Target: SRPBCC domain-containing protein, from Bacillota: MKNMEFSIEIHASKDKVWATLWDDATFRDWASLIDEGTYMKGIMTEGNEIQFLSSLNGYGVTSLIAKLSPNEYVLFRHNADTKESGQQEREKEWTGGTESYSLSEKNGVTTLIVKIDVPQEQEETFRIRIPEALERIKTLAEK
Starting binder: DALEEWRRQREALRAFLAEAREGLRAGRITAEEVLERLRRDFPEAFDVNRRPPDAENIRRWARRP

All structures and binding effects below are a prediction model's reasonable guesses, and none has been measured.

## Round 1: N57->T

Position 57 of the binder is in helix 3, where its asparagine only grazes the target's S55, L56, N57 and G58. The N57->T variant's binding to the target is predicted to outperform the starting design by a wide margin, so T57 is carried forward. The threonine now rests against the target's own N57. Its small, partly nonpolar side chain probably suits this shallow contact better than a fully polar amide.

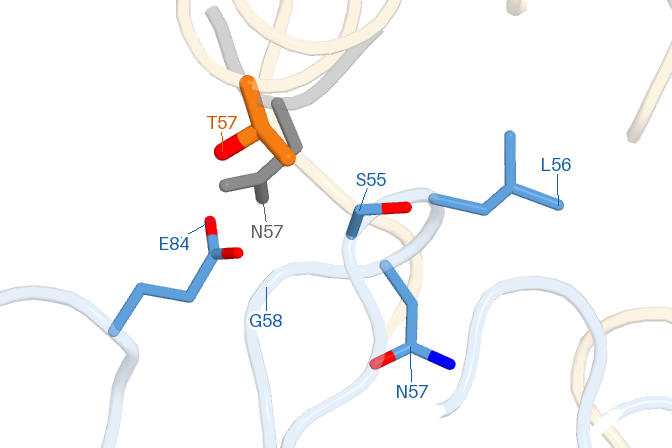
Close-up of N57->T, with the old side chain gray, the new one orange and target residues S55, L56, N57, G58 and E84 blue. These views use one predicted model apiece and draw its polar contacts as dashes; the description keeps to bonds found in a majority of the models.

## Round 2: N49->S

N49 is in a binder loop, hydrogen-bonding to target residues D35 and N57 and lying against N57 and Y59. Once the N49->S variant is considered, binding of the binder to the target is expected to increase plainly relative to the best design so far, and S49 is kept. Serine still touches N57 and Y59 but gives up both hydrogen bonds. The contacts therefore don't explain the gain, though a smaller polar side chain may fit more easily.

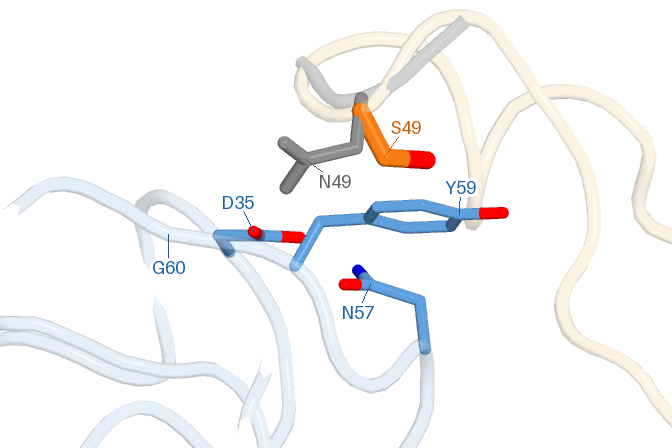
Close-up of N49->S beside target residues D35, N57, Y59 and G60.

## Round 3: I58->E

I58, in helix 3 of the binder, makes only slight contact with the target's L56. The I58->E variant is thought to leave this binder far less able to bind the target, and isoleucine stays. The model can't place the glutamate reliably. A likely reason is that a charged side chain is a poor replacement for a nonpolar one next to a leucine.

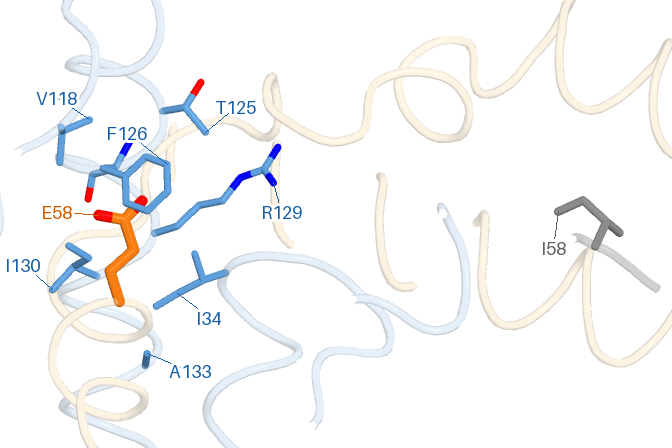
Close-up of I58->E, laid onto the earlier design's pose, with target residues I34, V118, T125, F126, R129, I130 and A133.

## Round 4: R7->P + V48->L + R60->H

Three binder sites change together. R7, in helix 1, forms a salt bridge with the target's E132, and R60, in helix 3, forms one with E84. V48, in a loop, lies against I34, D35 and F126, while its backbone hydrogen-bonds to Q122. The R7->P + V48->L + R60->H variant's binding to the target is predicted to underperform the best design so far by a wide margin, and all three mutations are dropped. Both salt bridges disappear, and L48 has no lasting contact. Losing two positive charges opposite acidic residues probably hurts, but the round can't apportion the blame.

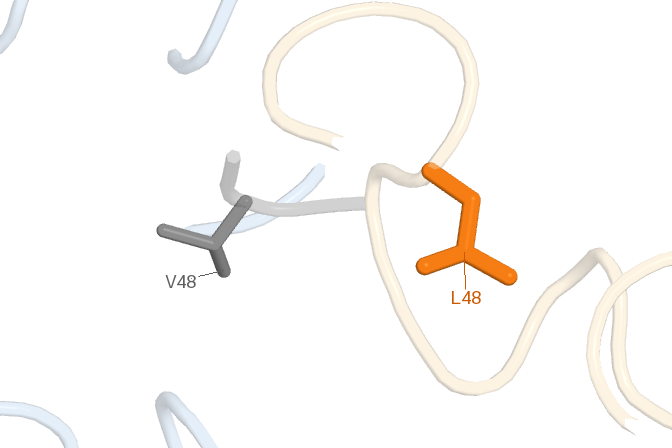
Close-up of V48->L, with the old binder laid onto the new pose and no target residue near enough to be drawn.

## Round 5: R50->N + P53->H + R64->I

All three residues are in binder loops. R50 pairs with the target's E93 and lies along E121 and Q122, P53 touches N57, and R64 pairs with E84 and rests on S55. Once the R50->N + P53->H + R64->I variant is considered, binding of the binder to the target is expected to decrease greatly relative to the best design so far, which stands. H53 still meets N57, but N50 and I64 have only faint contact. The loss of two positive charges facing glutamates is the likeliest cause, though the mutations aren't separated here.

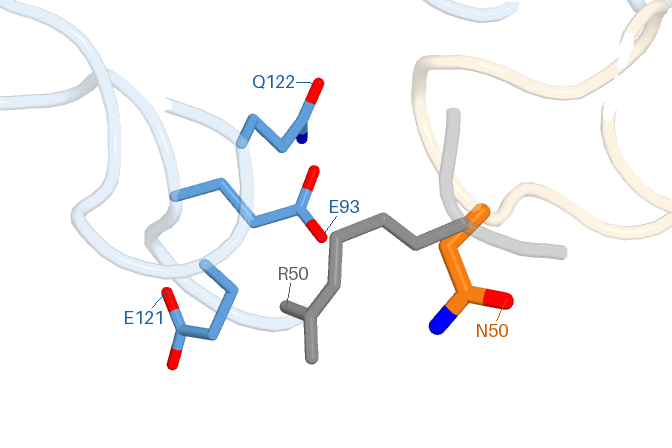
Close-up of R50->N near target residues E93, E121 and Q122.

## Round 6: E44->A + D47->A + R50->I

These mutations share one binder loop. E44 hydrogen-bonds to the target's R129 through its backbone, D47 forms a salt bridge with the same arginine, and R50 pairs with E93 while touching E121 and Q122. The E44->A + D47->A + R50->I variant is thought to leave this binder far less able to bind the target, so none is kept. A44 retains the backbone bond, as expected when only a side chain changes. A47 and I50 can't form the salt bridges, which probably matters, but their shares are unknown.

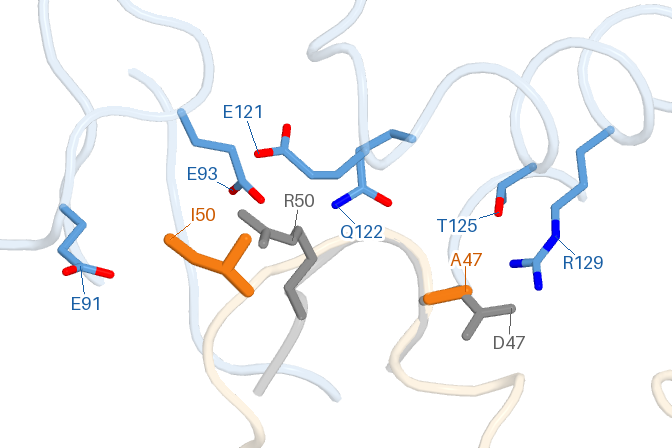
Close-up of R50->I and D47->A with target residues E91, E93, E121, Q122, T125 and R129.

## Round 7: R10->H

R10, in helix 1 of the binder, lies against the target's L33 and forms a salt bridge with E132. The R10->H variant's binding to the target is predicted to underperform the best design so far by a wide margin, and arginine stays for now. H10 keeps L33 and gains hydrogen bonds to E36 and the backbone of S32, but loses E132. Histidine carries less positive charge than arginine near neutral pH, which may weaken its pull on this acidic patch.

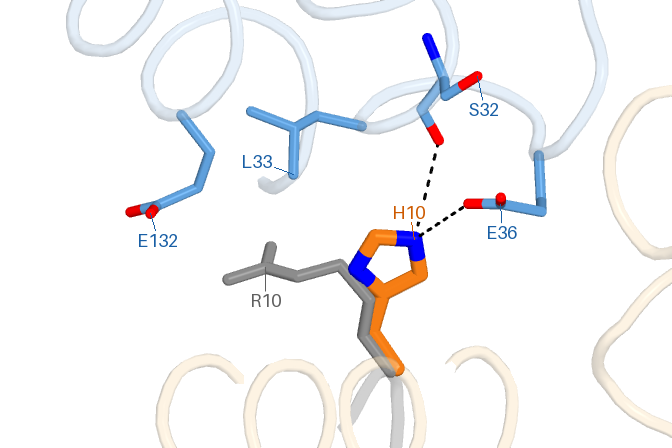
Close-up of R10->H with target residues S32, L33, E36 and E132.

## Round 8: P52->D

P52 is in a binder loop, and its backbone hydrogen-bonds to the target's Y59. Once the P52->D variant is considered, binding of the binder to the target is expected to decrease sharply relative to the best design so far, and proline remains. The backbone bond is gone, and D52 has only slight contact with N57 and Y59. Swapping a rigid, nonpolar residue for a flexible, charged one may unsettle the loop.

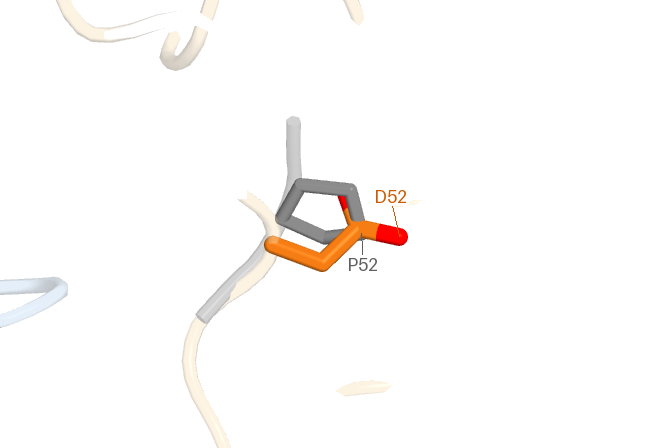
Close-up of P52->D, with no target residue near enough to be drawn.

## Round 9: R64->Q

R64, in the binder's C-terminal loop, forms a salt bridge with the target's E84 and rests on S55. The R64->Q variant is thought to leave this binder far less able to bind the target, so R64 is retained. Glutamine loses the salt bridge and only brushes S55. It is polar but uncharged, which is probably not enough opposite a glutamate.

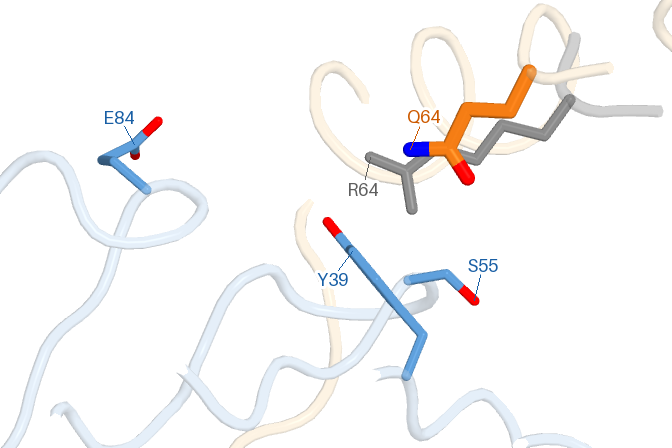
Close-up of R64->Q with target residues Y39, S55 and E84.

## Round 10: T57->D

T57, the helix 3 residue gained in the first round, rests against the target's N57. The T57->D variant's binding to the target is predicted to underperform the best design so far by a wide margin, and threonine stays. D57 still touches N57, so its own contact doesn't explain the drop. Nearby, F46 and S49 of the binder lose their contacts with N57, and the new negative charge may be what this spot tolerates poorly.

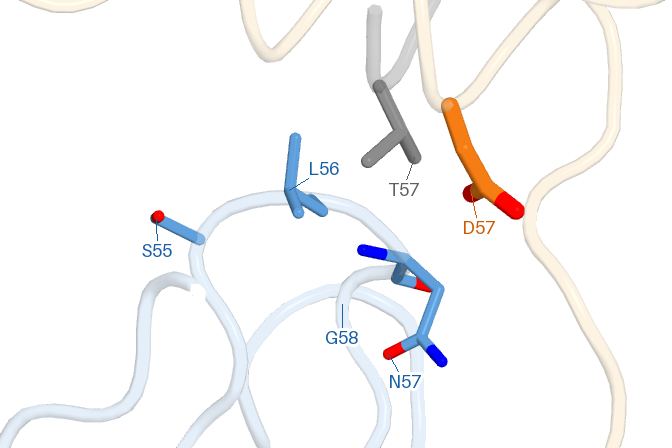
Close-up of T57->D with target residues S55, L56, N57 and G58.

## Round 11: L17->F

L17, in helix 1 of the binder, lies against the target's E36 and L56. Once the L17->F variant is considered, binding of the binder to the target is expected to fall far below that of the best design so far, and leucine is kept. The model finds no dependable position for F17. Both side chains are nonpolar, so the phenylalanine's greater bulk is the likelier problem.

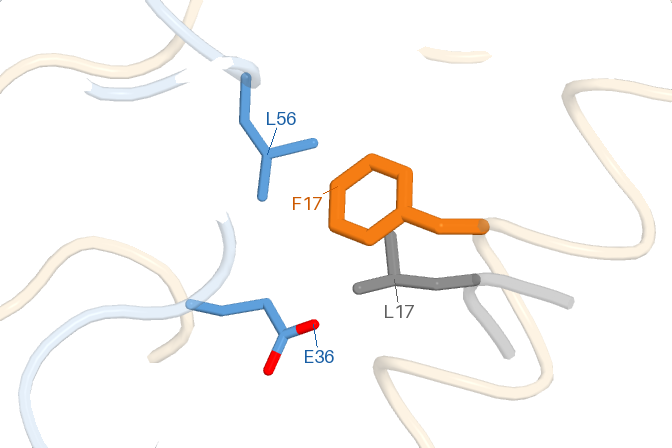
Close-up of L17->F with target residues E36 and L56.

## Round 12: R64->E

R64 is tested again, still paired with the target's E84 and resting on S55. The R64->E variant is thought to leave this binder far less able to bind the target, and arginine stays. The placement of E64 is unreliable. Reversing the charge sets glutamate against glutamate, so repulsion probably replaces attraction.

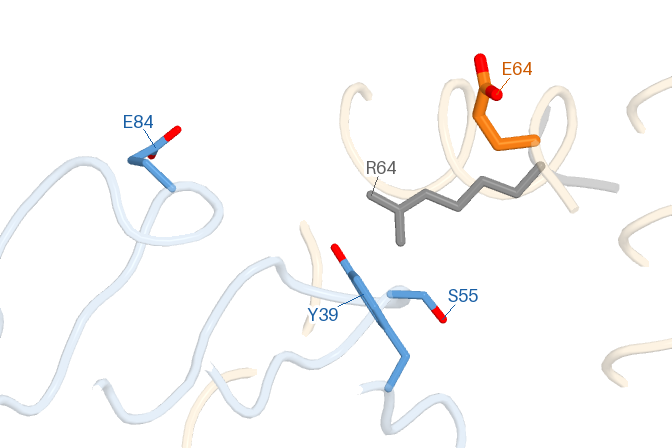
Close-up of R64->E with target residues Y39, S55 and E84.

## Round 13: S49->D

S49, the loop residue gained in the second round, touches the target's N57 and Y59. The S49->D variant's binding to the target is predicted to underperform the best design so far by a wide margin, and serine stays. D49 keeps those contacts and even adds a hydrogen bond to N57 and a salt bridge with R90. It also brings a negative charge close to D35, and that repulsion may outweigh the gains.

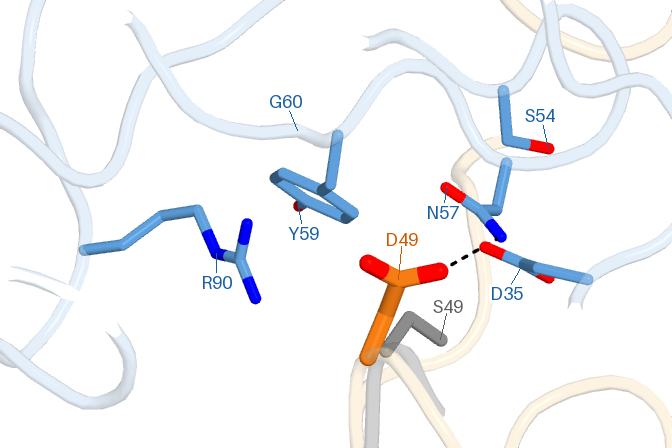
Close-up of S49->D with target residues D35, S54, N57, Y59, G60 and R90.

## Round 14: L3->M + E5->R + R10->H

All three sites are in helix 1 of the binder. L3 lies against the target's E132, E5 has no lasting contact, and R10 touches L33 and pairs with E132. Once the L3->M + E5->R + R10->H variant is considered, binding of the binder to the target is expected to increase plainly relative to the best design so far, and all three mutations are carried forward. M3 reaches P131 as well as E132, R5 still touches nothing steadily, and H10 bonds to E36 and the backbone of S32. Since R10->H alone is predicted to be harmful, the gain seems to depend on M3, R5 or both; which one is unresolved.

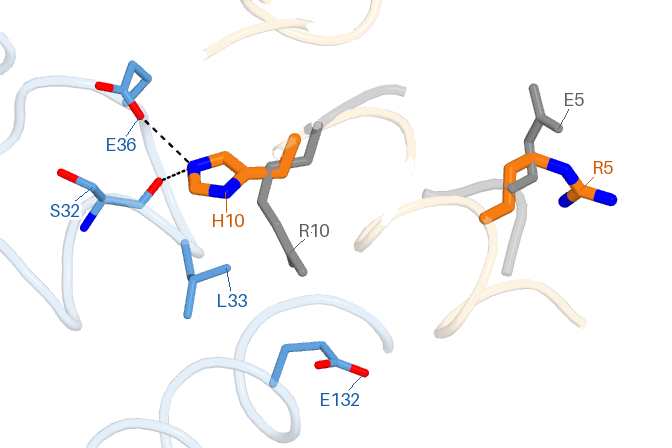
Close-up of R10->H and E5->R with target residues S32, L33, E36 and E132.

## Round 15: R50->E

R50, in a binder loop, forms a salt bridge with the target's E93 and lies along E121 and Q122. The R50->E variant is thought to leave this binder far less able to bind the target, and arginine remains. E50 can't be placed with confidence. A negative side chain facing two glutamates is probably repelled.

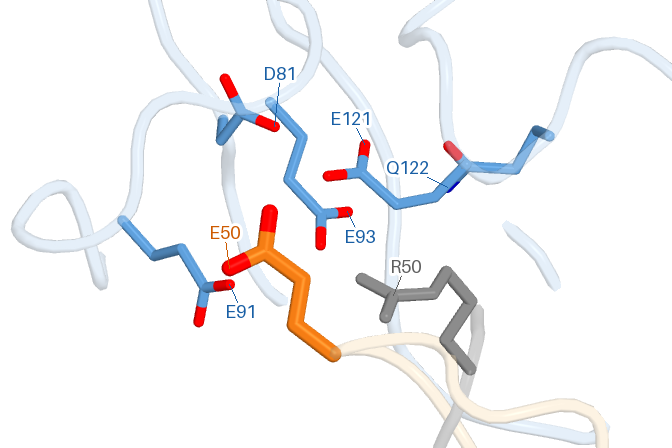
Close-up of R50->E, laid onto the earlier design's pose, with target residues D81, E91, E93, E121 and Q122.

## Round 16: E44->D + V48->F + R51->K

These three residues share a binder loop. E44 hydrogen-bonds to the target's R129 through its backbone, V48 touches D35 and F126 and bonds to Q122 through its backbone, and R51 lies on Y59 and pairs with E93. The E44->D + V48->F + R51->K variant's binding to the target is predicted to underperform the best design so far, plainly but not drastically, and the mutations are dropped. D44 and K51 keep their main contacts, while F48 loses its own and the neighboring D47 loses its salt bridge with R129. Phenylalanine may be too bulky here, though the round doesn't isolate it.

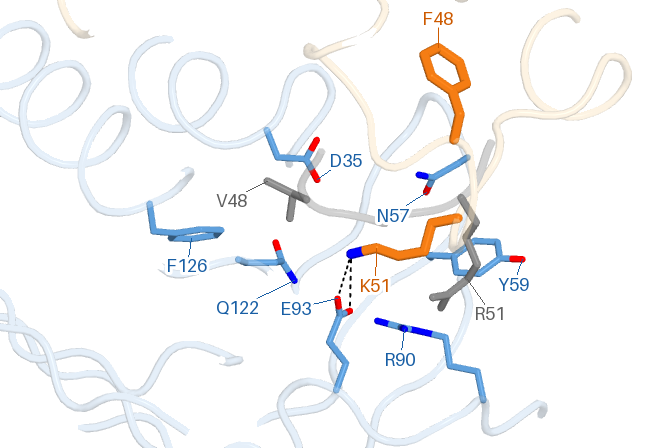
Close-up of R51->K and V48->F with target residues D35, N57, Y59, R90, E93, Q122 and F126.

## Round 17: R51->E

R51 lies on the target's Y59 and forms a salt bridge with E93. Once the R51->E variant is considered, binding of the binder to the target is expected to decrease greatly relative to the best design so far, and arginine stays. E51 pairs with K83 instead, giving up Y59 and E93. The new salt bridge evidently doesn't compensate in the model, perhaps because E93 now faces a like charge.

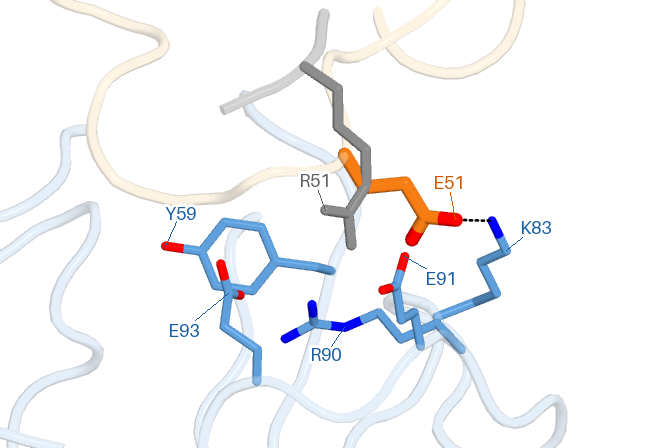
Close-up of R51->E with target residues Y59, K83, R90, E91 and E93.

## The final design

The overall best is the round 14 design, which carries L3->M, E5->R, R10->H, N49->S and N57->T. Its binding is predicted to be far better than the starting design's.

Final binder: DAMERWRRQHEALRAFLAEAREGLRAGRITAEEVLERLRRDFPEAFDVSRRPPDAETIRRWARRP

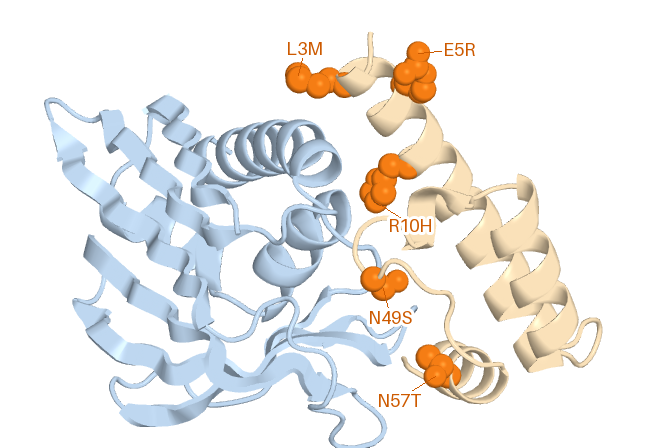
The whole final complex, with the target pale blue, the binder pale orange and the side chains that differ from the start shown as orange spheres.

## What this target wants from a binder

The predictions favor positive side chains opposite the target's glutamates. Arginine at binder position 64 faces E84, and neither glutamine nor glutamate replaces it alone. Arginines at 50 and 51 face E93, and glutamate at either is predicted to be very harmful. R7 and R60 also form salt bridges, with E132 and E84, but were changed only alongside other residues, so their individual worth is less certain. The same doubt applies to D47, which suits the target's positive R129.

Nonpolar positions seem to need a close fit. Leucine is favored over phenylalanine at 17, and isoleucine over glutamate at 58. Valine at 48 looks preferable to leucine or phenylalanine, but both were tested only in combinations. W6 and W61 make broad contacts in the final model, though neither was varied. Proline at 52 is favored over aspartate.

Near the target's N57, small side chains do best: serine at 49 and threonine at 57, with aspartate to be avoided at both. Histidine at 10 is favored only together with M3 and R5, a reminder that a mutation's predicted value can depend on its partners.